# Designing a minibinder against peptide methionine sulfoxide reductase MsrB

The target is bacterial MsrB: MAEDANARDAHVGGDRPSRDKVVKSEAEWMSCLTPEQFRVARQHGTERAFTGPYWDDKRAGLYHCVACDAPLFRSETKFDSGTGWPSFFAPISPDALASHEDRTLGMRRVEVRCARCDSHLGHVFPDGPPPTGLRFCMNGTALKLTLDAAPEGEAGNAA

The starting binder is: MSAEELFEYFLKIIERIRKSGYGNSEDLKYAREIFKILLPLFRRKKESSKPKELFKIYEYVFSP

Modelled complex:
């Protein structure tokens, strides 16, 4: 079982936080993701700018990890970066993401992964807008948007 | 400033980012703003290789 591996993310025994971790074999991931989702989320692939989902999406909702369905970003933190990738200035919570130093390209970048299943999402940069100054630059292929419900009762009571 | 002059300035900013790692946030912002200006200008020149070149350089630094 995954909890016997090297205790890398081990919680103190006896009381685990909600059983949030999702661990699957490569074959299991391949069976539940499209080939492009697998390439990006599990094999650290990168979608080309302006070709993936969500870079120009303005709908209200919650962006989930495409692999494990963990909530990652609220649409209210999404902004138009002009880059051709969906961009957010903050995650839904600090525990939603895991950071990893990335020294490829001859420079240090900070890779961002889903904290629950370790899927690759993208990178974070310090050129974002207030309030955080951060730009979480995500592969849209690694995300899935669930739209907010329209408010139903309150508008109908305008008497 | 001509599109070619702006492209040369873009390349200088990219080189600073490469040398400094994360670079300072101003260089990143400038590179993004210059990219937004250059891309449509170069796309209108269908016979040019500049849009592909610009895109590859930008993606090298800014990809997720």
């Amino acid at each position: 079982m995954a909890e016997d591996a090297n205790a890398r993310d081990a919680h103190v025994g006896g009381d685990r936080p909600s059983r949030d971790k999702v661990v699957k074999s490569e074959a299991e991931w391949m069976s539940c993701l499209t080939p492009e989702q697998f390439r990006v989320a599990r094999q650290h692939g990168t979608e080309r700018a302006f070709t993936g989902p969500y870079w120009d999406d303005k709908r209200a909702g919650l962006y989930h990890c495409v692999a494990c369905d963990a909530p990652l970003f609220r649409s209210e933190t999404k902004f138009d970066s002009g880059t051709g990738w969906p961009s957010f200035f903050a995650p839904i919570s600090p525990d939603a993401l895991a950071s990893h130093e990335d020294r490829t390209l001859g420079m240090r970048r900070v890779e961002v992964r889903c904290a629950r299943c370790d899927s690759h999402l993208g990178h974070v940069f310090p050129d974002g807008p207030p309030p955080t100054g951060l730009r979480f630059c995500m592969n849209g292929t690694a995300l899935k948007l669930t739209l907010d419900a329209a408010p139903e009762g309150e508008a109908g009571n305008a008497a | 400033m001509s599109a070619e002059e702006l492209f040369e300035y873009f390349l200088k900013i990219i080189e600073r980012i490469r040398k400094s790692g994360y670079g300072n946030s101003e260089d990143l912002k400038y590179a993004r703003e210059i990219f937004k200006i250059l891309l449509p200008l170069f796309r209108r020149k269908k016979e040019s290789s500049k849009p592909k070149e610009l895109f590859k350089i930008y993606e090298y630094v800014f990809s997720p």

All structures and binding effects here are computational predictions, with no experimental measurements behind them.

## What follows from aspartate in place of Gly21 and proline in place of Ser25?

The design scores above the starting binder and becomes the running best, carrying both replacements forward. In the binder's loop, Gly21 has no consistent partner, whereas Asp21 rests against the target's Arg108 and hydrogen-bonds to its backbone. Pro25 keeps serine's contact with the target's Pro126 and may stiffen the start of helix 2. Either change could account for the gain.

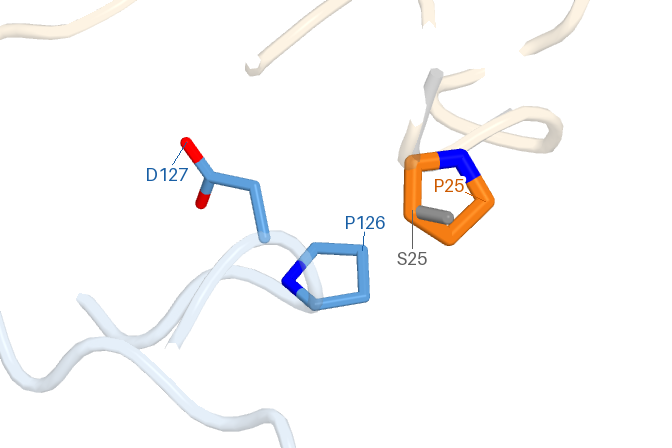
Proline in place of Ser25 near the target's Pro126 and Asp127, with the old side chain gray, the new one orange and target residues blue. The close-ups each come from a single predicted structure, whose polar contacts are dashed; the text goes by what most predictions agree on, which may be fewer bonds.

## How do tyrosine in place of Phe35, glutamate in place of Tyr60 and asparagine in place of Phe62 fare?

This step ranks far lower than the running best. The binder's residues 35 and 55 both lose their packing against the target's Phe50. On helix 3, Glu60 gives up tyrosine's hydrogen bond to the target's Leu105 backbone and only grazes Met107. Asn62 gains a hydrogen bond to the target's Arg135, but this apparently cannot offset the lost nonpolar contact.

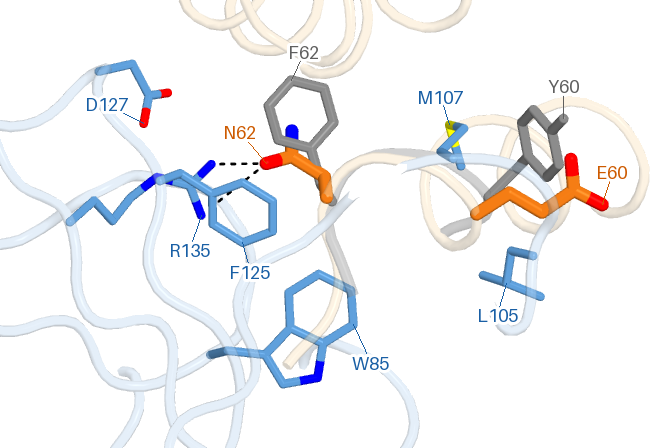
Asparagine in place of Phe62 and glutamate in place of Tyr60, with the target's Leu105, Met107 and Arg135.

## What comes of valine in place of Lys29 and aspartate in place of Ser63?

The pair is predicted to be deleterious. Lys29 on helix 2 lies against the target's Asp127, which the shorter, uncharged valine scarcely reaches. In the binder's tail, Asp63 keeps the backbone hydrogen bond to the target's Arg109 but shifts from Trp85 to Thr46. Either loss could matter.

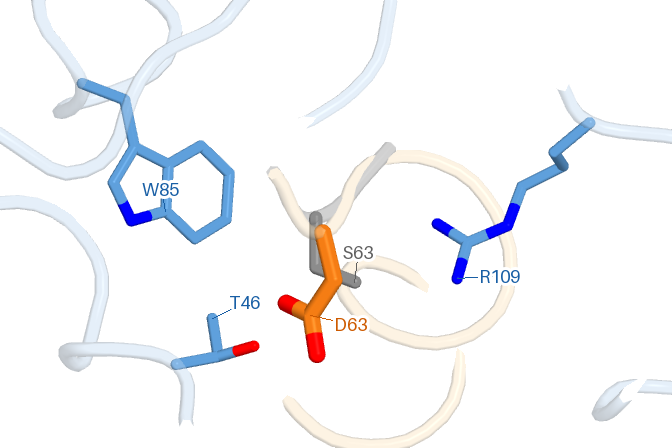
Aspartate in place of Ser63, with the target's Thr46, Trp85 and Arg109.

## What happens with phenylalanine in place of Tyr22 and arginine in place of Val61?

The variant scores far below the running best, and no reliable bound arrangement emerges. In the running best, Tyr22 lies against the target's Met107, Arg108, Arg109 and Phe125, while Val61 brushes much the same patch. Phenylalanine removes only a hydroxyl, whereas arginine brings bulk and positive charge near the target's Arg109. That makes Arg61 a plausible but unconfirmed cause.

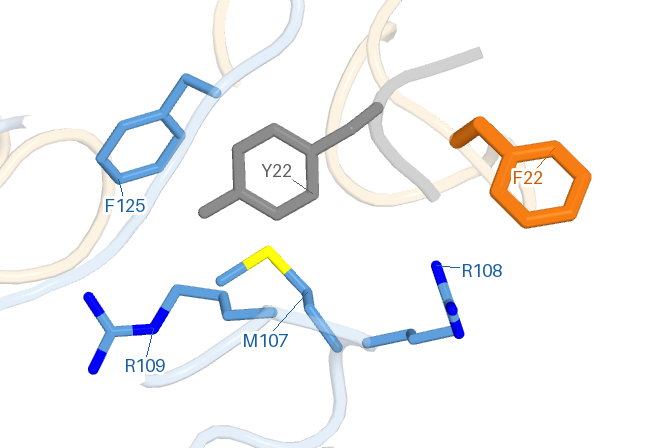
Phenylalanine in place of Tyr22, laid onto the earlier design's pose beside the target's Met107, Arg108, Arg109 and Phe125.

## Do glycine in place of Tyr22 and arginine in place of Lys29 change the picture?

Together they are predicted to be neutral, so the running best stays. Gly22 loses most of the ring's packing, Arg29 only skims the target's Asp127, and the binder's Arg18 leaves the target's Met107. A new salt bridge from the binder's Asp21 to the target's Arg103 may compensate. Despite its broad contact, Tyr22 appears dispensable in this setting.

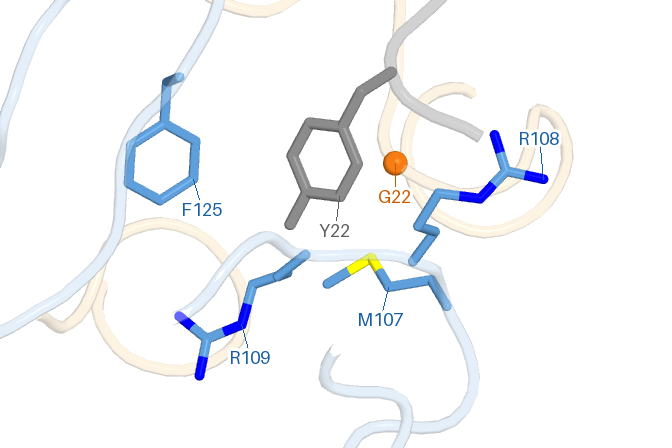
Glycine in place of Tyr22, with the target's Met107, Arg108, Arg109 and Phe125.

## What is the effect of serine in place of Pro25 and lysine in place of Glu59?

It is computed to be strongly unfavorable. Glu59 on helix 3 forms a salt bridge with the target's Arg48, hydrogen-bonds to the Ala49 backbone and lies against Trp85. Lysine reverses the charge, loses those bonds and hardly meets Trp85. Ser25 still touches the target's Pro126, so the charge reversal is the likelier cause, though losing proline may contribute.

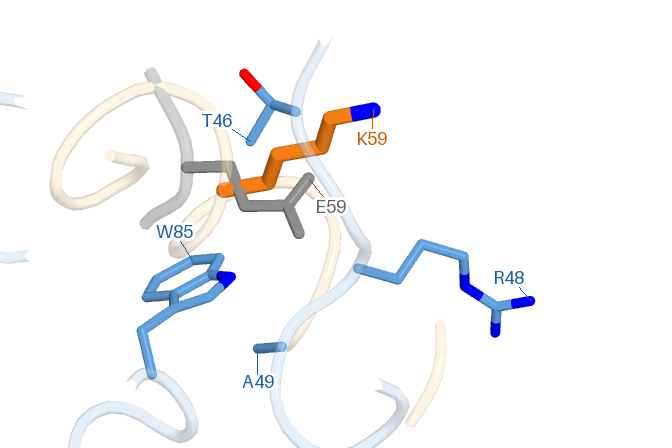
Lysine in place of Glu59, with the target's Thr46, Arg48, Ala49 and Trp85.

## How does helix 2 respond to glutamate in place of Leu28 and isoleucine in place of Phe35?

The design ranks much lower, with no dependable placement on the target. Leu28 normally sits against the target's Pro126 and Asp127, where glutamate would put one negative charge beside another. Isoleucine removes the aromatic ring that meets the target's Phe50. Both are plausible liabilities, and this step cannot separate them.

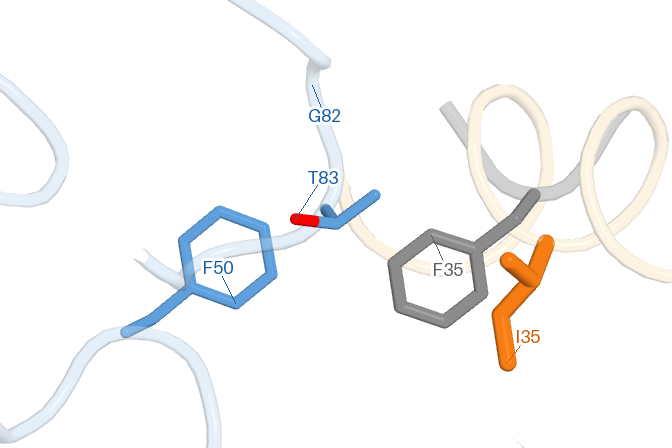
Isoleucine in place of Phe35, with the target's Phe50, Gly82 and Thr83.

## What do arginine in place of Leu39, glutamate in place of Lys56 and leucine in place of Tyr60 bring?

The result is superior by the score, and all three pass into the new running best. Arg39 takes over leucine's contact with the target's Phe50, while position 56 has no lasting partner before or after. Leu60 trades tyrosine's backbone hydrogen bond and Met107 contact on the target for packing against its Leu105, a natural nonpolar match. The binder's Phe55 also leaves the target's Ala49, and the contacts do not clearly explain the gain.

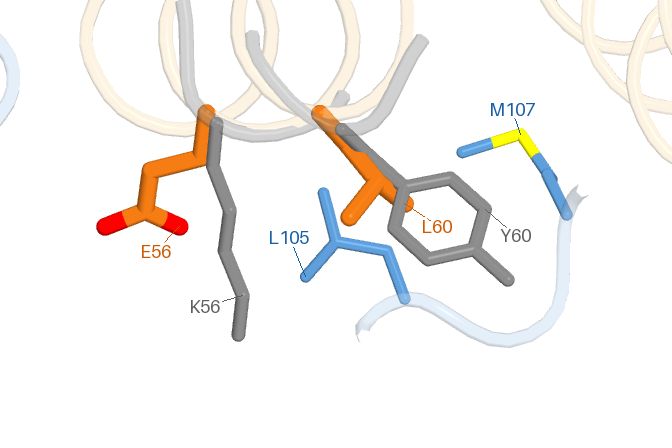
Leucine in place of Tyr60 and glutamate in place of Lys56, with the target's Leu105 and Met107.

## Where do tyrosine in place of Arg18 and tyrosine in place of Phe62 lead?

The design scores below the running best. On helix 1, Tyr18 touches the target's Met107 just as arginine does. Tyr62 exchanges phenylalanine's packing on the target's Arg135 for glancing contacts around it. The binder's Asp21 gains a salt bridge to the target's Arg103, evidently without making up the difference.

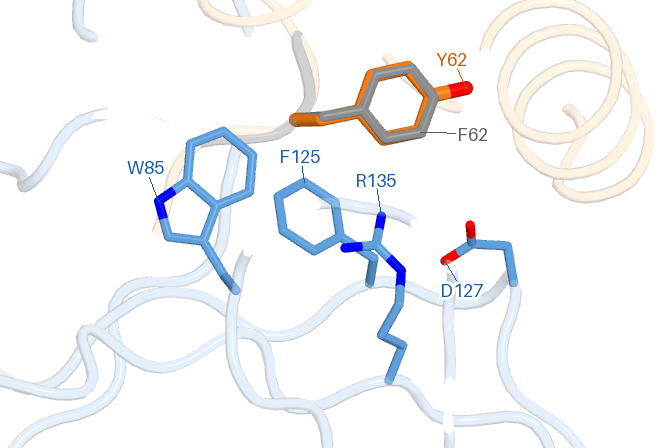
Tyrosine in place of Phe62, with the target's Trp85, Phe125, Asp127 and Arg135.

## What about tyrosine in place of Arg18 with arginine in place of Lys36?

This pair is also inferior by the score. Tyr18 again keeps the contact with the target's Met107, while Arg36 loses lysine's contact with the target's Gly82. The binder gains contacts from Asp21 to the target's Arg103 and from Arg32 to its Arg135. Tyr18 is common to this step and the previous one, which makes it suspect, although its contacts offer no reason.

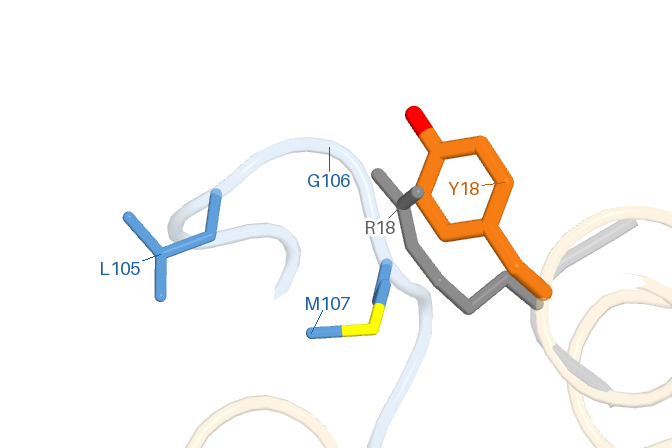
Tyrosine in place of Arg18, with the target's Leu105, Gly106 and Met107.

## How do glutamate in place of Pro25 and glutamate in place of Ser63 compare?

They are predicted to be strongly deleterious. Glu63 keeps serine's contacts and adds a salt bridge to the target's Arg109. Glu25, however, moves from the target's Pro126 to its Asp127, where like charges may repel. An extra salt bridge in one place does not guarantee a higher rank overall.

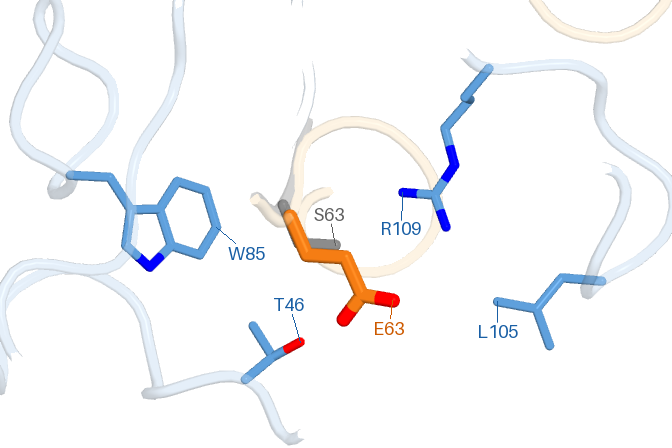
Glutamate in place of Ser63, with the target's Thr46, Trp85, Leu105 and Arg109.

## What results from arginine in place of Tyr22, alanine in place of Arg32 and valine in place of Leu60?

The variant ranks far lower, and its position on the target is uncertain. Arg32 on helix 2 hydrogen-bonds to the backbones of the target's Ser81 and Asp127 and forms a salt bridge with Asp127. Alanine's methyl group can do none of this. Arg22 would also bring positive charge near the target's Arg109, and Val60 shortens the side chain facing its Leu105, so the blame may be shared.

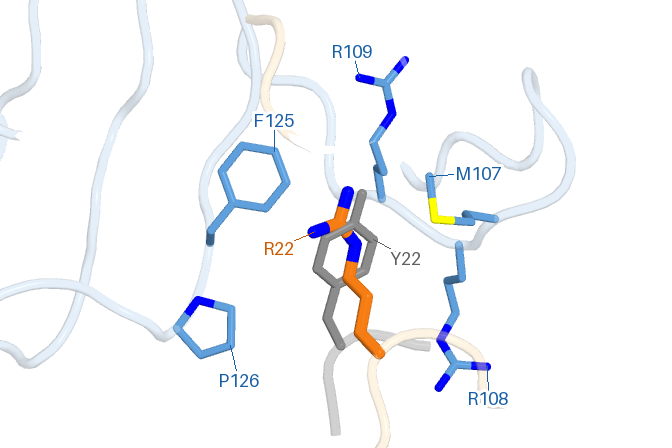
Arginine in place of Tyr22, with the target's Met107, Arg108, Arg109 and Phe125.

## What do glutamine in place of Phe62 and glycine in place of Pro64 do?

The combination is computed to be unfavorable. The binder's terminal Pro64 nestles among the target's Thr46, Trp85, Cys137, Met138 and Asn139. Glycine gives this up for a backbone hydrogen bond to the target's His123. Gln62 hydrogen-bonds to the target's Arg135, and contacts shift around the binder's residues 21 and 22, but the new bonds seem a poor exchange for proline's fit.

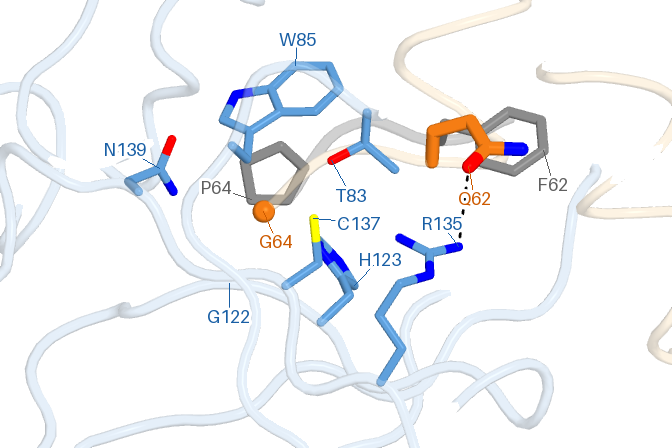
Glycine in place of Pro64 and glutamine in place of Phe62, with the target's Trp85, His123, Arg135, Cys137 and Asn139.

## How does helix 3 respond to methionine in place of Phe55 and histidine in place of Tyr58?

The pair is predicted to be beneficial, and both replacements join the running best. Met55 keeps the contact with the target's Phe50. His58, like tyrosine, lies against the target's Thr83 and Trp85 and hydrogen-bonds to the Thr83 backbone. The binder's Glu59 gains packing on the target's Ala49, while Pro64 loses its hydrogen bond to the target's Thr46. Smaller side chains may seat the helix more comfortably, but the contacts leave the reason open.

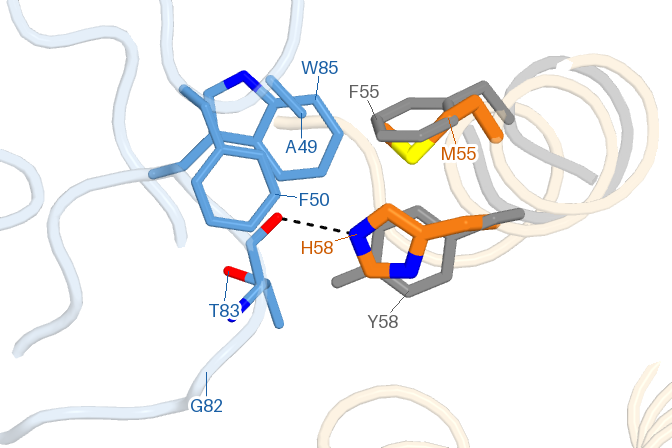
Histidine in place of Tyr58 and methionine in place of Phe55, with the target's Phe50, Thr83 and Trp85.

## What follows from glycine in place of Asp21, arginine in place of Lys29 and methionine in place of Phe62?

The design ranks about level with the running best, which is retained. Gly21 loosens the contact with the target's Arg108, and Arg29 preserves the one with its Asp127. Phe62 by now rests on the target's Thr83, whereas methionine only skims nearby residues. These positions seem to allow some variation.

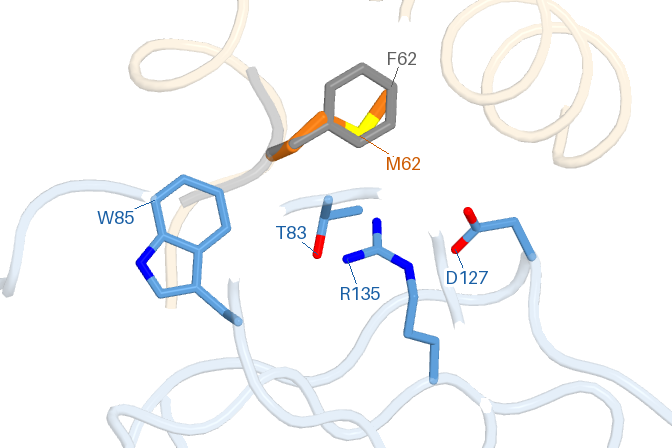
Methionine in place of Phe62, with the target's Thr83, Trp85, Asp127 and Arg135.

## What comes of histidine in place of Arg18, glutamate in place of Arg32 and glutamate in place of Pro64?

This step scores far below the running best and yields no trustworthy complex. Glu32 would face the target's Asp127 with a like charge, and Glu64 would put a charged side chain into proline's niche beside the target's Trp85. His18 alters the residue touching the target's Met107. The first two look most disruptive, though neither is tested alone.

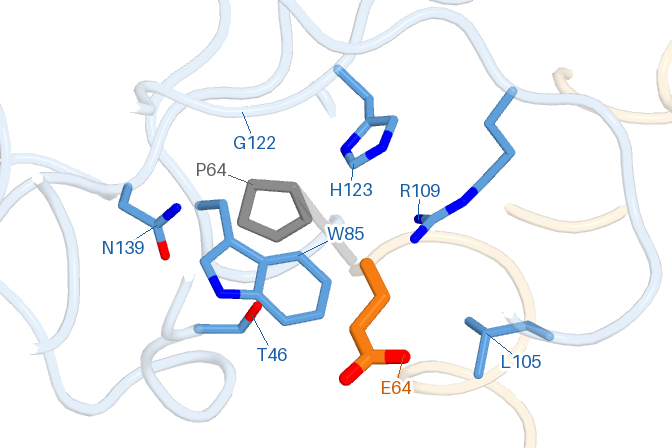
Glutamate in place of Pro64, laid onto the earlier design's pose near the target's Thr46, Trp85, His123 and Asn139.

## Do arginine in place of Lys36 and lysine in place of Ser48 make a difference?

They are predicted to be neutral and are not kept. This time Arg36 retains the contact with the target's Gly82, adds a salt bridge to Asp80 and hydrogen-bonds to the Asp80 and Ser81 backbones. The binder's loop residue 48 has no regular partner in either form. The added bonds may merely repay the cost of drawing charged groups out of water.

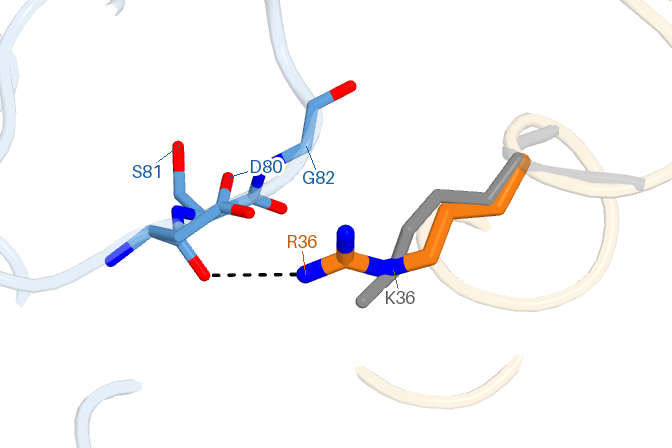
Arginine in place of Lys36, with the target's Asp80, Ser81 and Gly82.

## And arginine in place of Lys36 with tyrosine in place of Phe62?

Again the design scores about the same, leaving the running best unchanged. Arg36 repeats its bonds to the target's Asp80 and Ser81, and Tyr62 rests on the target's Thr83 as phenylalanine does. The extra hydroxyl appears to be tolerated here.

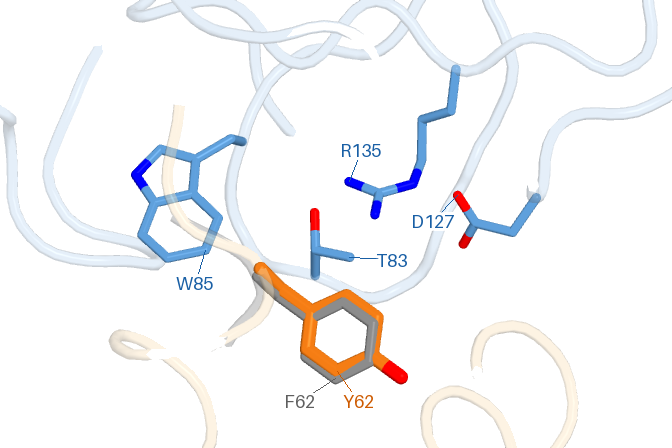
Tyrosine in place of Phe62, with the target's Thr83, Trp85, Asp127 and Arg135.

## What happens with lysine in place of Gly23 and tyrosine in place of Phe62?

The pair is computed to be strongly unfavorable. Tyr62 still meets the target's Thr83 and is tolerated in the previous step, which points toward Lys23. Position 23 has no stable target contact either way, but the nearby binder residue Pro25 loses the target's Pro126. Glycine may permit a loop shape that lysine cannot easily adopt.

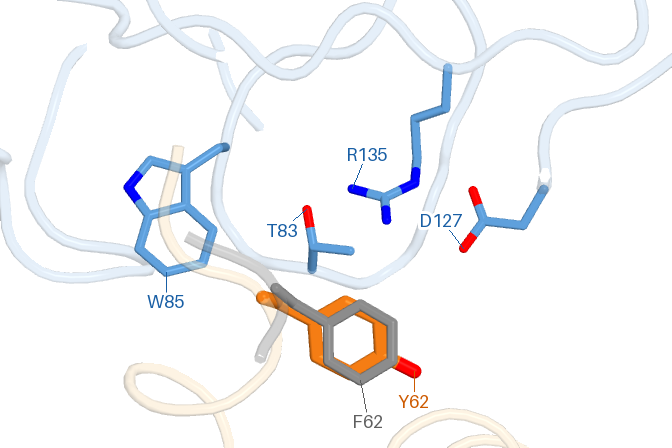
Tyrosine in place of Phe62, shown with the target's Thr83, Trp85, Asp127 and Arg135.

## The resulting design and what MsrB wants from a binder

The best design overall is: MSAEELFEYFLKIIERIRKSDYGNPEDLKYAREIFKILRPLFRRKKESSKPKELMEIHELVFSP

It carries Asp21, Pro25, Arg39, Met55, Glu56, His58 and Leu60. It ranks far higher than the starting binder, and its interface is predicted with confidence.

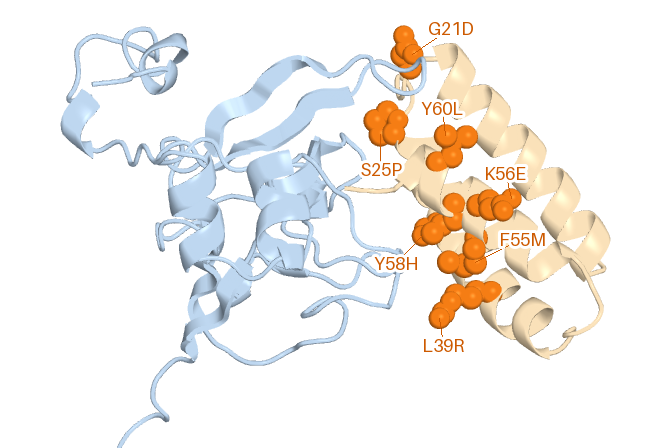
The whole final complex, with the target pale blue, the binder pale orange and side chains that differ from the start as orange spheres.

Because the replacements come in groups, advice on any single position is an inference. On helix 2, the predictions favor nonpolar Pro25 and Leu28 against the target's Pro126, positively charged Arg32 facing its Asp127, and aromatic Phe35 against its Phe50. The binder's Arg39 and Met55 also rest on that ring.

On helix 3 and the tail, they favor a hydrogen-bonding ring at position 58 beside the target's Thr83 and Trp85, acidic Glu59 for its Arg48, and nonpolar Leu60 for its Leu105. Small Ser63 and compact Pro64 suit the area around the target's Trp85, and flexible Gly23 seems worth keeping in the binder's loop. Positions 21, 22, 29, 36 and 62 tolerate some replacements, depending on the accompanying changes.

The predictions disfavor binder designs with acidic residues at 25, 28 or 32 near the target's Asp127, positive charge at 59 or 61, tyrosine at 18, or acidic residues in the tail. Preserving close packing and matched charges fares better in these models than adding hydrogen bonds or salt bridges at their expense.